A tryptophan on a helix of the target, the psi subunit of DNA polymerase III from Gammaproteobacteria, stands out in this site: two loops of the starting nanobody meet on it. The site is largely helical, with nonpolar side chains flanked by arginines and acidic residues.

Target: MTTRRDWQLQQLGITQWSLRRPGALQGEIAISIPAHIRLVMVAEEPPALTEPLVSDILRALTLTPDQVLQVTPERVAMLPQGSRCNSWRLGTEEPLLLEGAQVTTPGLDELRANPAARAALWQQICTHEHDFFPSRE

Starting nanobody: QVQLVETGGGLVQPGGSLRLSCAASGFYFMFAPMGWARQVPGKGLEWVSRINFLGRTTYQDSVKGRFTISRDNAKSTVYLQMNSLKPEDTAVYYCAKDQYEGGEISYLWGQGTQVTVSS

A model of the two together, with the target as the first chain:
Amino acid sequence: MTTRRDWQLQQLGITQWSLRRPGALQGEIAISIPAHIRLVMVAEEPPALTEPLVSDILRALTLTPDQVLQVTPERVAMLPQGSRCNSWRLGTEEPLLLEGAQVTTPGLDELRANPAARAALWQQICTHEHDFFPSRE
Amino acid sequence: QVQLVETGGGLVQPGGSLRLSCAASGFYFMFAPMGWARQVPGKGLEWVSRINFLGRTTYQDSVKGRFTISRDNAKSTVYLQMNSLKPEDTAVYYCAKDQYEGGEISYLWGQGTQVTVSS
């Protein structure tokens, strides 16, 4: 299964970001957030988006896998600062300078095993409901 | 291993009420959008009501004000309270869960429960 995420990562080129932050991108290509992305997932080891729990959470958020951009914490500084995109820090608390809802959970193994961790995620999504489910168009 | 089991159907007179239940297992119910659909004799399958994981609901126009969908995450159960039943509500009612399958949305259905509204 070739996902739209794989295609999007291949489409990312040098962004206007690199001109403003050349020293922050030593040896790496700057990342832009494509217009169709609705969620940035930050994880040290990003899981497959078909993972059952991840898939259930994305389905709850009415997201398809092609609307998710996965980055590692080391690459967060390469994102456009102040952009509006909801985010999920999975197993990391690396600071994000994105606007929109920011939810944070422990890693996937803890989420699978711990009902309290899942309830905490549920509560965070509930708190940011209007960011995840904007008004009908 | 996903299971959806509907109960609560039966024979009822017009104007009566029934409460359908759908017991769910094999997935993270608290995150799952759930719904009810029905198969009216001689017609295709039609959506009746949906409820997302936060409890926001939608209804087919013909049942608004008469039917109420709800969920109980602690019991992994979704309900359909059907009031002011009419003969046209006669159908097999199915509980539904959607999922991604091969990058597309597909639906899993229970075995259904018969509701018959007859004078």

The structures and binding effects described here are computed predictions, not laboratory measurements. Numbering runs sequentially along each chain rather than by an antibody scheme, making that target tryptophan Trp122. Every replacement is in the binder, and each mutant is compared with its parent, the best design so far.

## Mutant 1: Y100Q

Tyr100 in CDR3 lies against target Arg59, Leu63 and Thr64, hydrogen bonding to the backbone of the last two. With Y100Q, the complex is predicted to form about as readily. Gln100 loses those bonds and touches target Thr64 and Pro65, which may compensate. The parent stays.

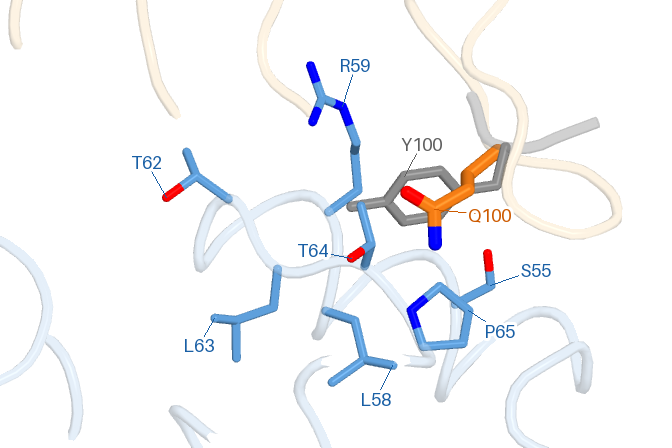
Y100Q near target Arg59, Leu63, Thr64 and Pro65, with the old side chain gray, the new one orange and target residues blue. Throughout, dashed lines are the polar contacts of just the one model drawn; the text goes by what most predictions agree on, which may be fewer bonds.

## Mutant 2: Y28F+A32L+D98E

In CDR1, Tyr28 contacts target Leu53 and Arg118, while Ala32 has no steady partner. Asp98 in CDR3 forms a salt bridge with target Arg59. Our model suggests that these replacements greatly hinder recognition. The mutant cannot be placed reliably, so contacts cannot tell us whether the lost hydroxyl or either longer side chain is responsible.

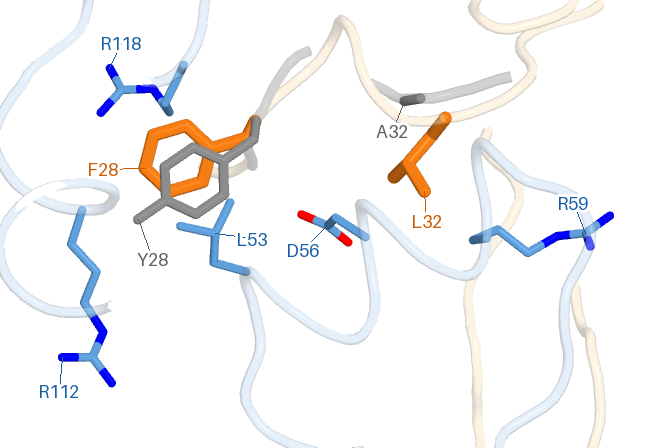
Y28F+A32L laid onto the parent's pose, near target Leu53, Asp56, Arg59 and Arg118.

## Mutant 3: F53Y

Phe53 in CDR2 nestles among target Ala60, Trp122, Ile125 and Phe133, and its backbone hydrogen bonds to Trp122. With F53Y, the target is expected to find the binder a far looser partner. No dependable binding arrangement emerges. The added hydroxyl probably crowds this nonpolar pocket or is costly to bury there.

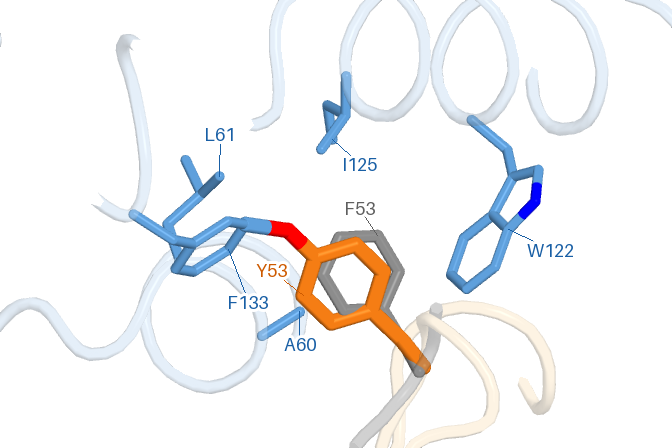
F53Y among target Ala60, Trp122, Ile125 and Phe133.

## Mutant 4: F53N+R56W

Phe53 fills the nonpolar pocket, and its CDR2 neighbor Arg56 pairs with target Glu129. Bottom line on F53N+R56W: much poorer predicted binding. The binder's position becomes uncertain. A polar amide in the pocket and the removal of a charge pair could each contribute.

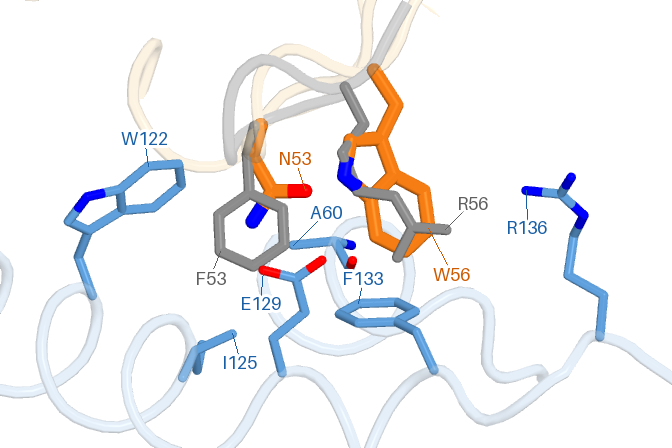
F53N+R56W near target Trp122, Ile125, Glu129 and Phe133.

## Mutant 5: Y28H+L54P+Y100R

Tyr28 meets target Leu53 and Arg118, and Tyr100 meets target Arg59, Leu63 and Thr64. Leu54 in CDR2 rests on target Trp122, Cys126, Glu129 and Phe133. The modelled interface after these replacements is plausibly far less stable. No trustworthy geometry remains. Proline may distort CDR2, or the new arginine may repel target Arg59, but the effects cannot be separated.

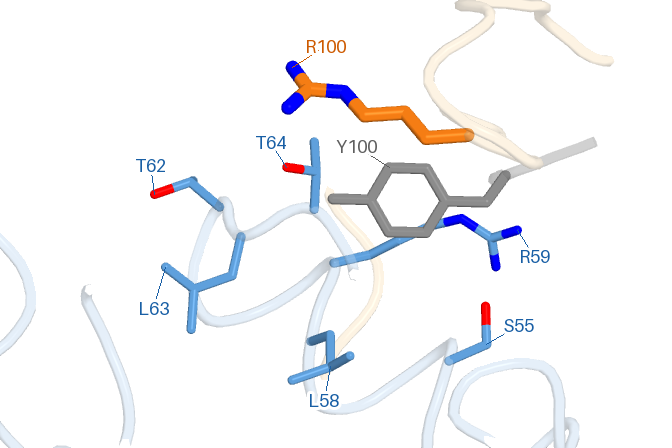
Y100R beside target Arg59, Leu63 and Thr64.

## Mutant 6: M30Y+D98Y

Met30 in CDR1 touches target Arg118 and Trp122, while Asp98 pairs with target Arg59. If both become tyrosine, the complex is predicted to form far less readily. Its structure is unresolved. Losing the negative charge is a plausible cause, as is crowding by either ring.

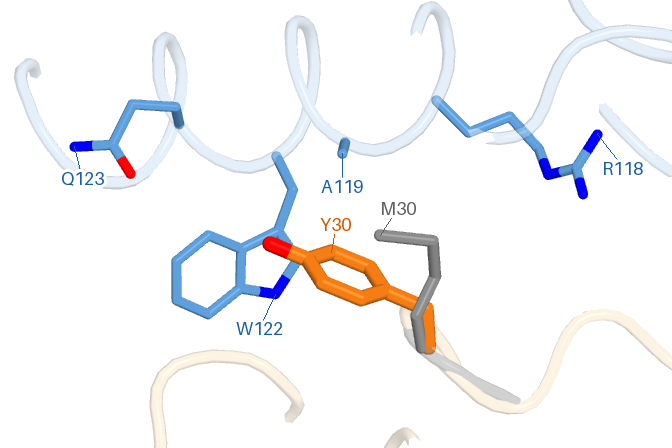
M30Y laid onto the parent's pose, near target Arg118, Ala119 and Trp122.

## Mutant 7: D98Q

Here only Asp98, the partner of target Arg59, changes. Our model suggests that D98Q strongly hinders recognition. The binder finds no convincing placement. Glutamine is longer and cannot form a salt bridge, which points to a need for charge here, though length may also matter.

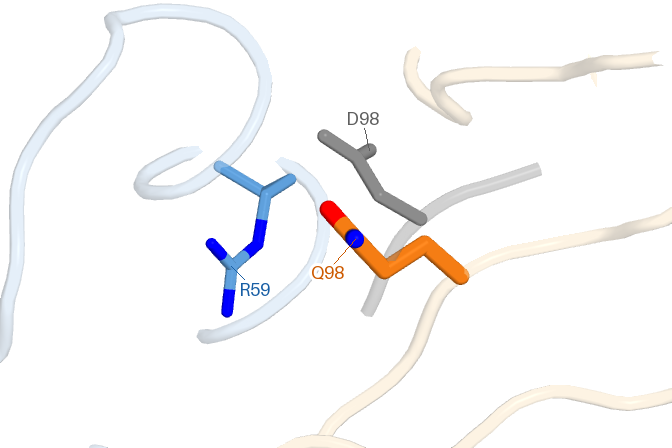
D98Q beside target Arg59.

## Mutant 8: M30E+Y107T

Met30 lies against target Arg118 and Trp122, whereas Tyr107 in CDR3 makes no lasting target contact. With M30E+Y107T, the target is expected to find the binder a tighter partner. Glu30 gives up Trp122 but gains a salt bridge to Arg118, and Thr107 stays off the interface. The charge pair may help, although neither replacement is tested alone here. This mutant becomes the parent.

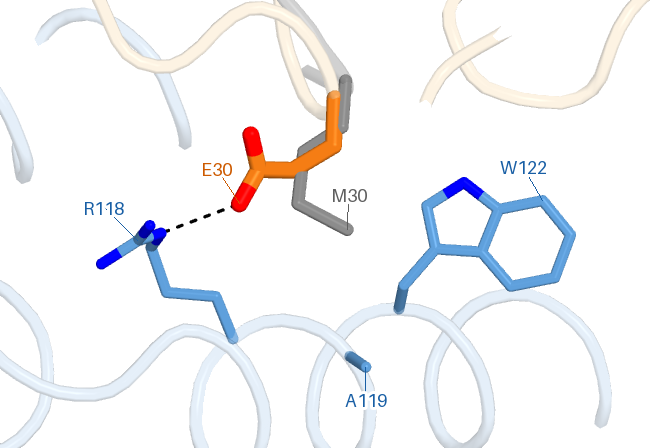
M30E near target Arg118, Ala119 and Trp122.

## Mutant 9: F53A+D98E

Phe53 occupies the pocket beside target Trp122, and Asp98 bridges to target Arg59. Bottom line on F53A+D98E: much poorer computed binding. There is no reliable complex to inspect. Alanine probably leaves the pocket underfilled, while glutamate keeps the charge but changes its reach.

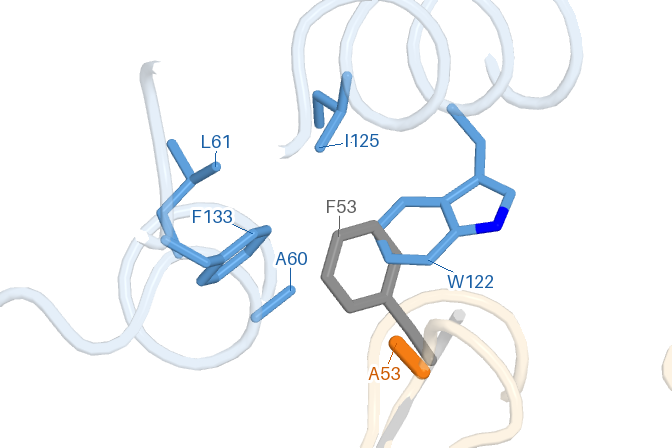
F53A among target Ala60, Trp122, Ile125 and Phe133.

## Mutant 10: F53P+D98E

The same pocket residue and salt bridge partner change, now to proline and glutamate. The predicted interface is plausibly far less stable. The binding mode is again unclear. Proline offers less nonpolar surface and restricts the backbone, which could disturb the hydrogen bond to target Trp122. The share due to D98E is unknown.

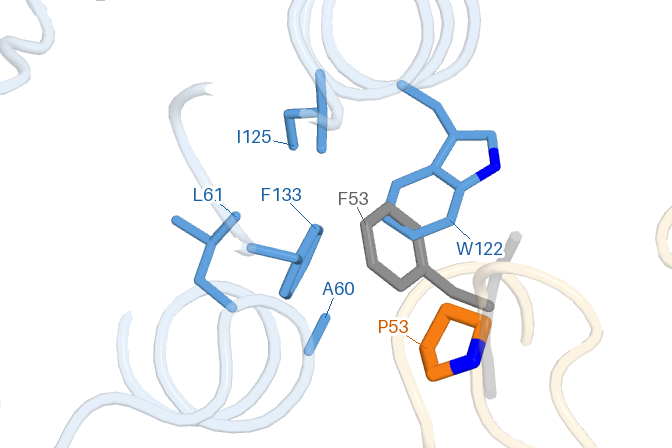
F53P among target Ala60, Trp122, Ile125 and Phe133.

## Mutant 11: I105P

Ile105 in CDR3 leans on target Arg59. If the binder undergoes I105P, the complex is predicted to form far more readily. Pro105 has no steady target contact, so contacts do not explain the gain. Proline may stiffen CDR3 in a shape suited to binding. I105P is carried forward with M30E+Y107T.

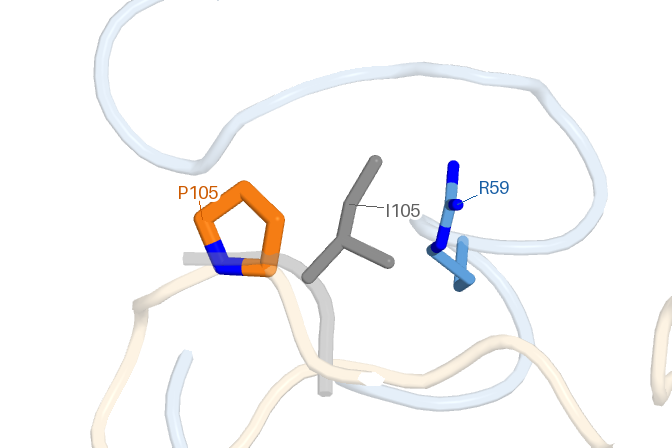
I105P with target Arg59.

## Mutant 12: F27K+E30W+Y100M

Phe27 in CDR1 grazes target Asp56, and Glu30 pairs with target Arg118. Tyr100 contacts target Leu58, Arg59, Leu63 and Thr64. Our model suggests that this combination severely hinders recognition. Without a credible placement, the cause stays open: a salt bridge, an aromatic ring in CDR1 and the tyrosine's hydrogen bonds all go together.

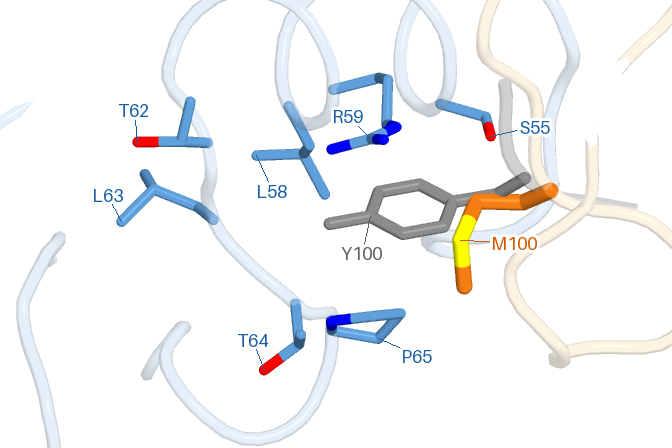
Y100M laid onto the parent's pose, near target Leu58, Arg59, Leu63 and Thr64.

## Mutant 13: E30M+F53L+D98E

Glu30 and Asp98 pair with target Arg118 and Arg59 respectively, and Phe53 holds the pocket. With these three replacements, the target is expected to find the binder a tighter partner. Met30 touches target Arg118, Ala119 and Trp122. Binder Leu53 keeps the pocket contacts and backbone hydrogen bond, and Glu98 keeps the salt bridge. Nearby, Arg56 gains close contact with target Glu129, while Leu54 leaves target Trp122.

Leucine apparently supplies enough nonpolar bulk, though no single replacement can take the credit. Glu98 is tolerated here, hinting that its companions caused the losses in mutants 2, 9 and 10. This is the new parent.

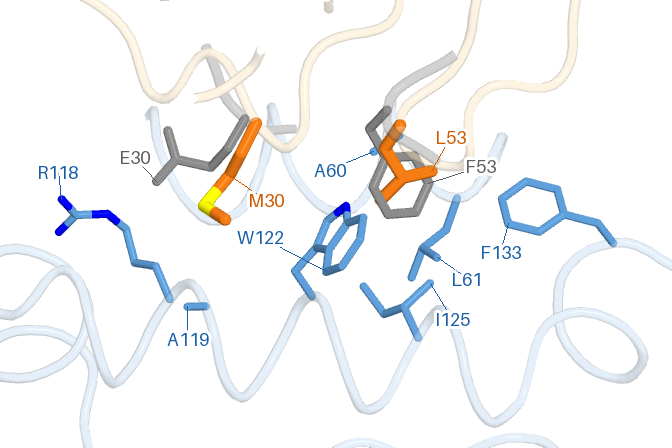
F53L+E30M near target Ala60, Arg118, Ala119, Trp122 and Phe133.

## Mutant 14: T107Y

Thr107 has no regular target contact, and this replacement restores the original tyrosine. Bottom line on T107Y: poorer predicted binding. Tyr107 brushes target Arg59, which gains a hydrogen bond from the backbone of binder Gln99 but loses contact with binder Pro33. The ring may rearrange this region unfavorably, suggesting that threonine also contributes in mutant 8. Thr107 stays.

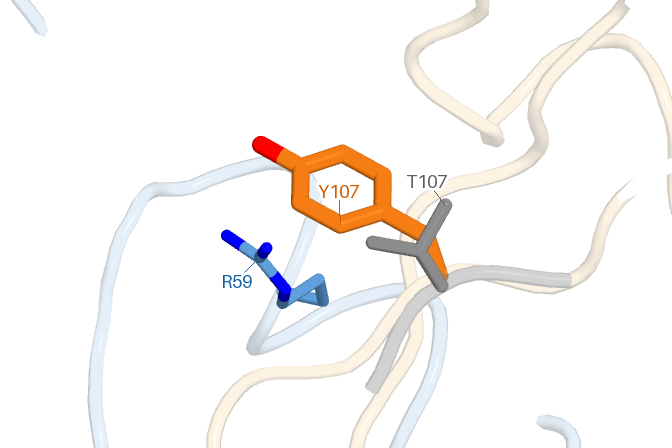
T107Y with target Arg59.

## Mutant 15: F27L+E98D+Y100D

Phe27 skims target Asp56, Glu98 pairs with target Arg59, and Tyr100 lies along target Leu58, Arg59, Leu63 and Thr64. The computed interface after these replacements is plausibly much less stable. No clear bound geometry appears. Aspartate at position 100 may cover too little surface, but the other replacements could also matter.

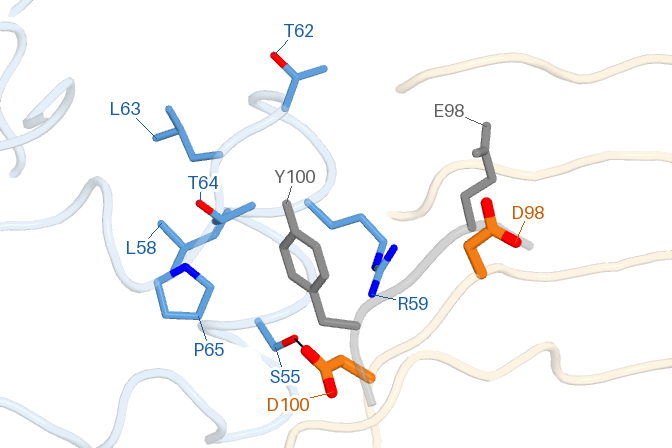
Y100D+E98D near target Leu58, Arg59, Leu63 and Thr64.

## Mutant 16: Y28W+P33R+L53N

Tyr28 contacts target Leu53 and Arg118, Pro33 in CDR1 sits against target Arg59 and Ala60, and the binder's own Leu53 fills the pocket. With these replacements, the complex is predicted to form far less readily. The binder cannot be positioned with confidence. Asparagine again likely mismatches the pocket, and Arg33 may repel target Arg59. The parent is kept.

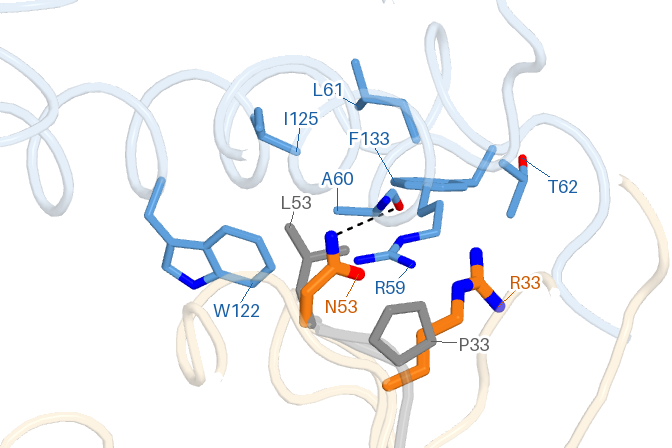
L53N+P33R near target Arg59, Ala60, Trp122 and Phe133.

## What the target wants

The best design is mutant 13, which differs from the start by F53L+D98E+I105P+Y107T and is predicted to bind far better.

Final sequence: QVQLVETGGGLVQPGGSLRLSCAASGFYFMFAPMGWARQVPGKGLEWVSRINLLGRTTYQDSVKGRFTISRDNAKSTVYLQMNSLKPEDTAVYYCAKEQYEGGEPSTLWGQGTQVTVSS

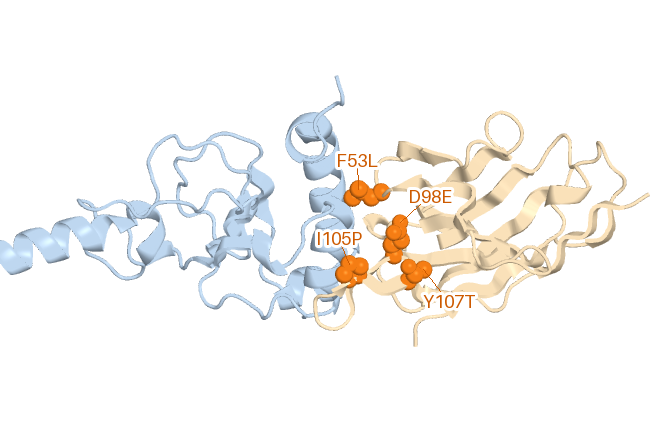
The final complex, with the target pale blue, the binder pale orange and side chains that differ from the start as orange spheres.

The predictions favor nonpolar coverage around target Trp122 from binder Met30, Phe31 and position 53, flanked by Tyr28 and Leu54. Position 53 suits leucine or phenylalanine. Tyrosine there is strongly disfavored, as is every tested combination containing asparagine, alanine or proline at that spot. Position 30 also accepts glutamate facing target Arg118.

They also favor complementary charges: an acidic residue at 98 for target Arg59, with binder Arg56 and Lys97 meeting target Glu129 and Asp56. Only position 98 is probed alone, and removing its charge is best avoided. Binder Tyr100 reaches the target loop at Leu63, though glutamine does about as well in the starting design.

In CDR3, the predictions prefer proline to isoleucine at 105 and threonine to tyrosine at 107. Neither preferred residue steadily touches the target, so loop shape probably matters alongside direct contacts.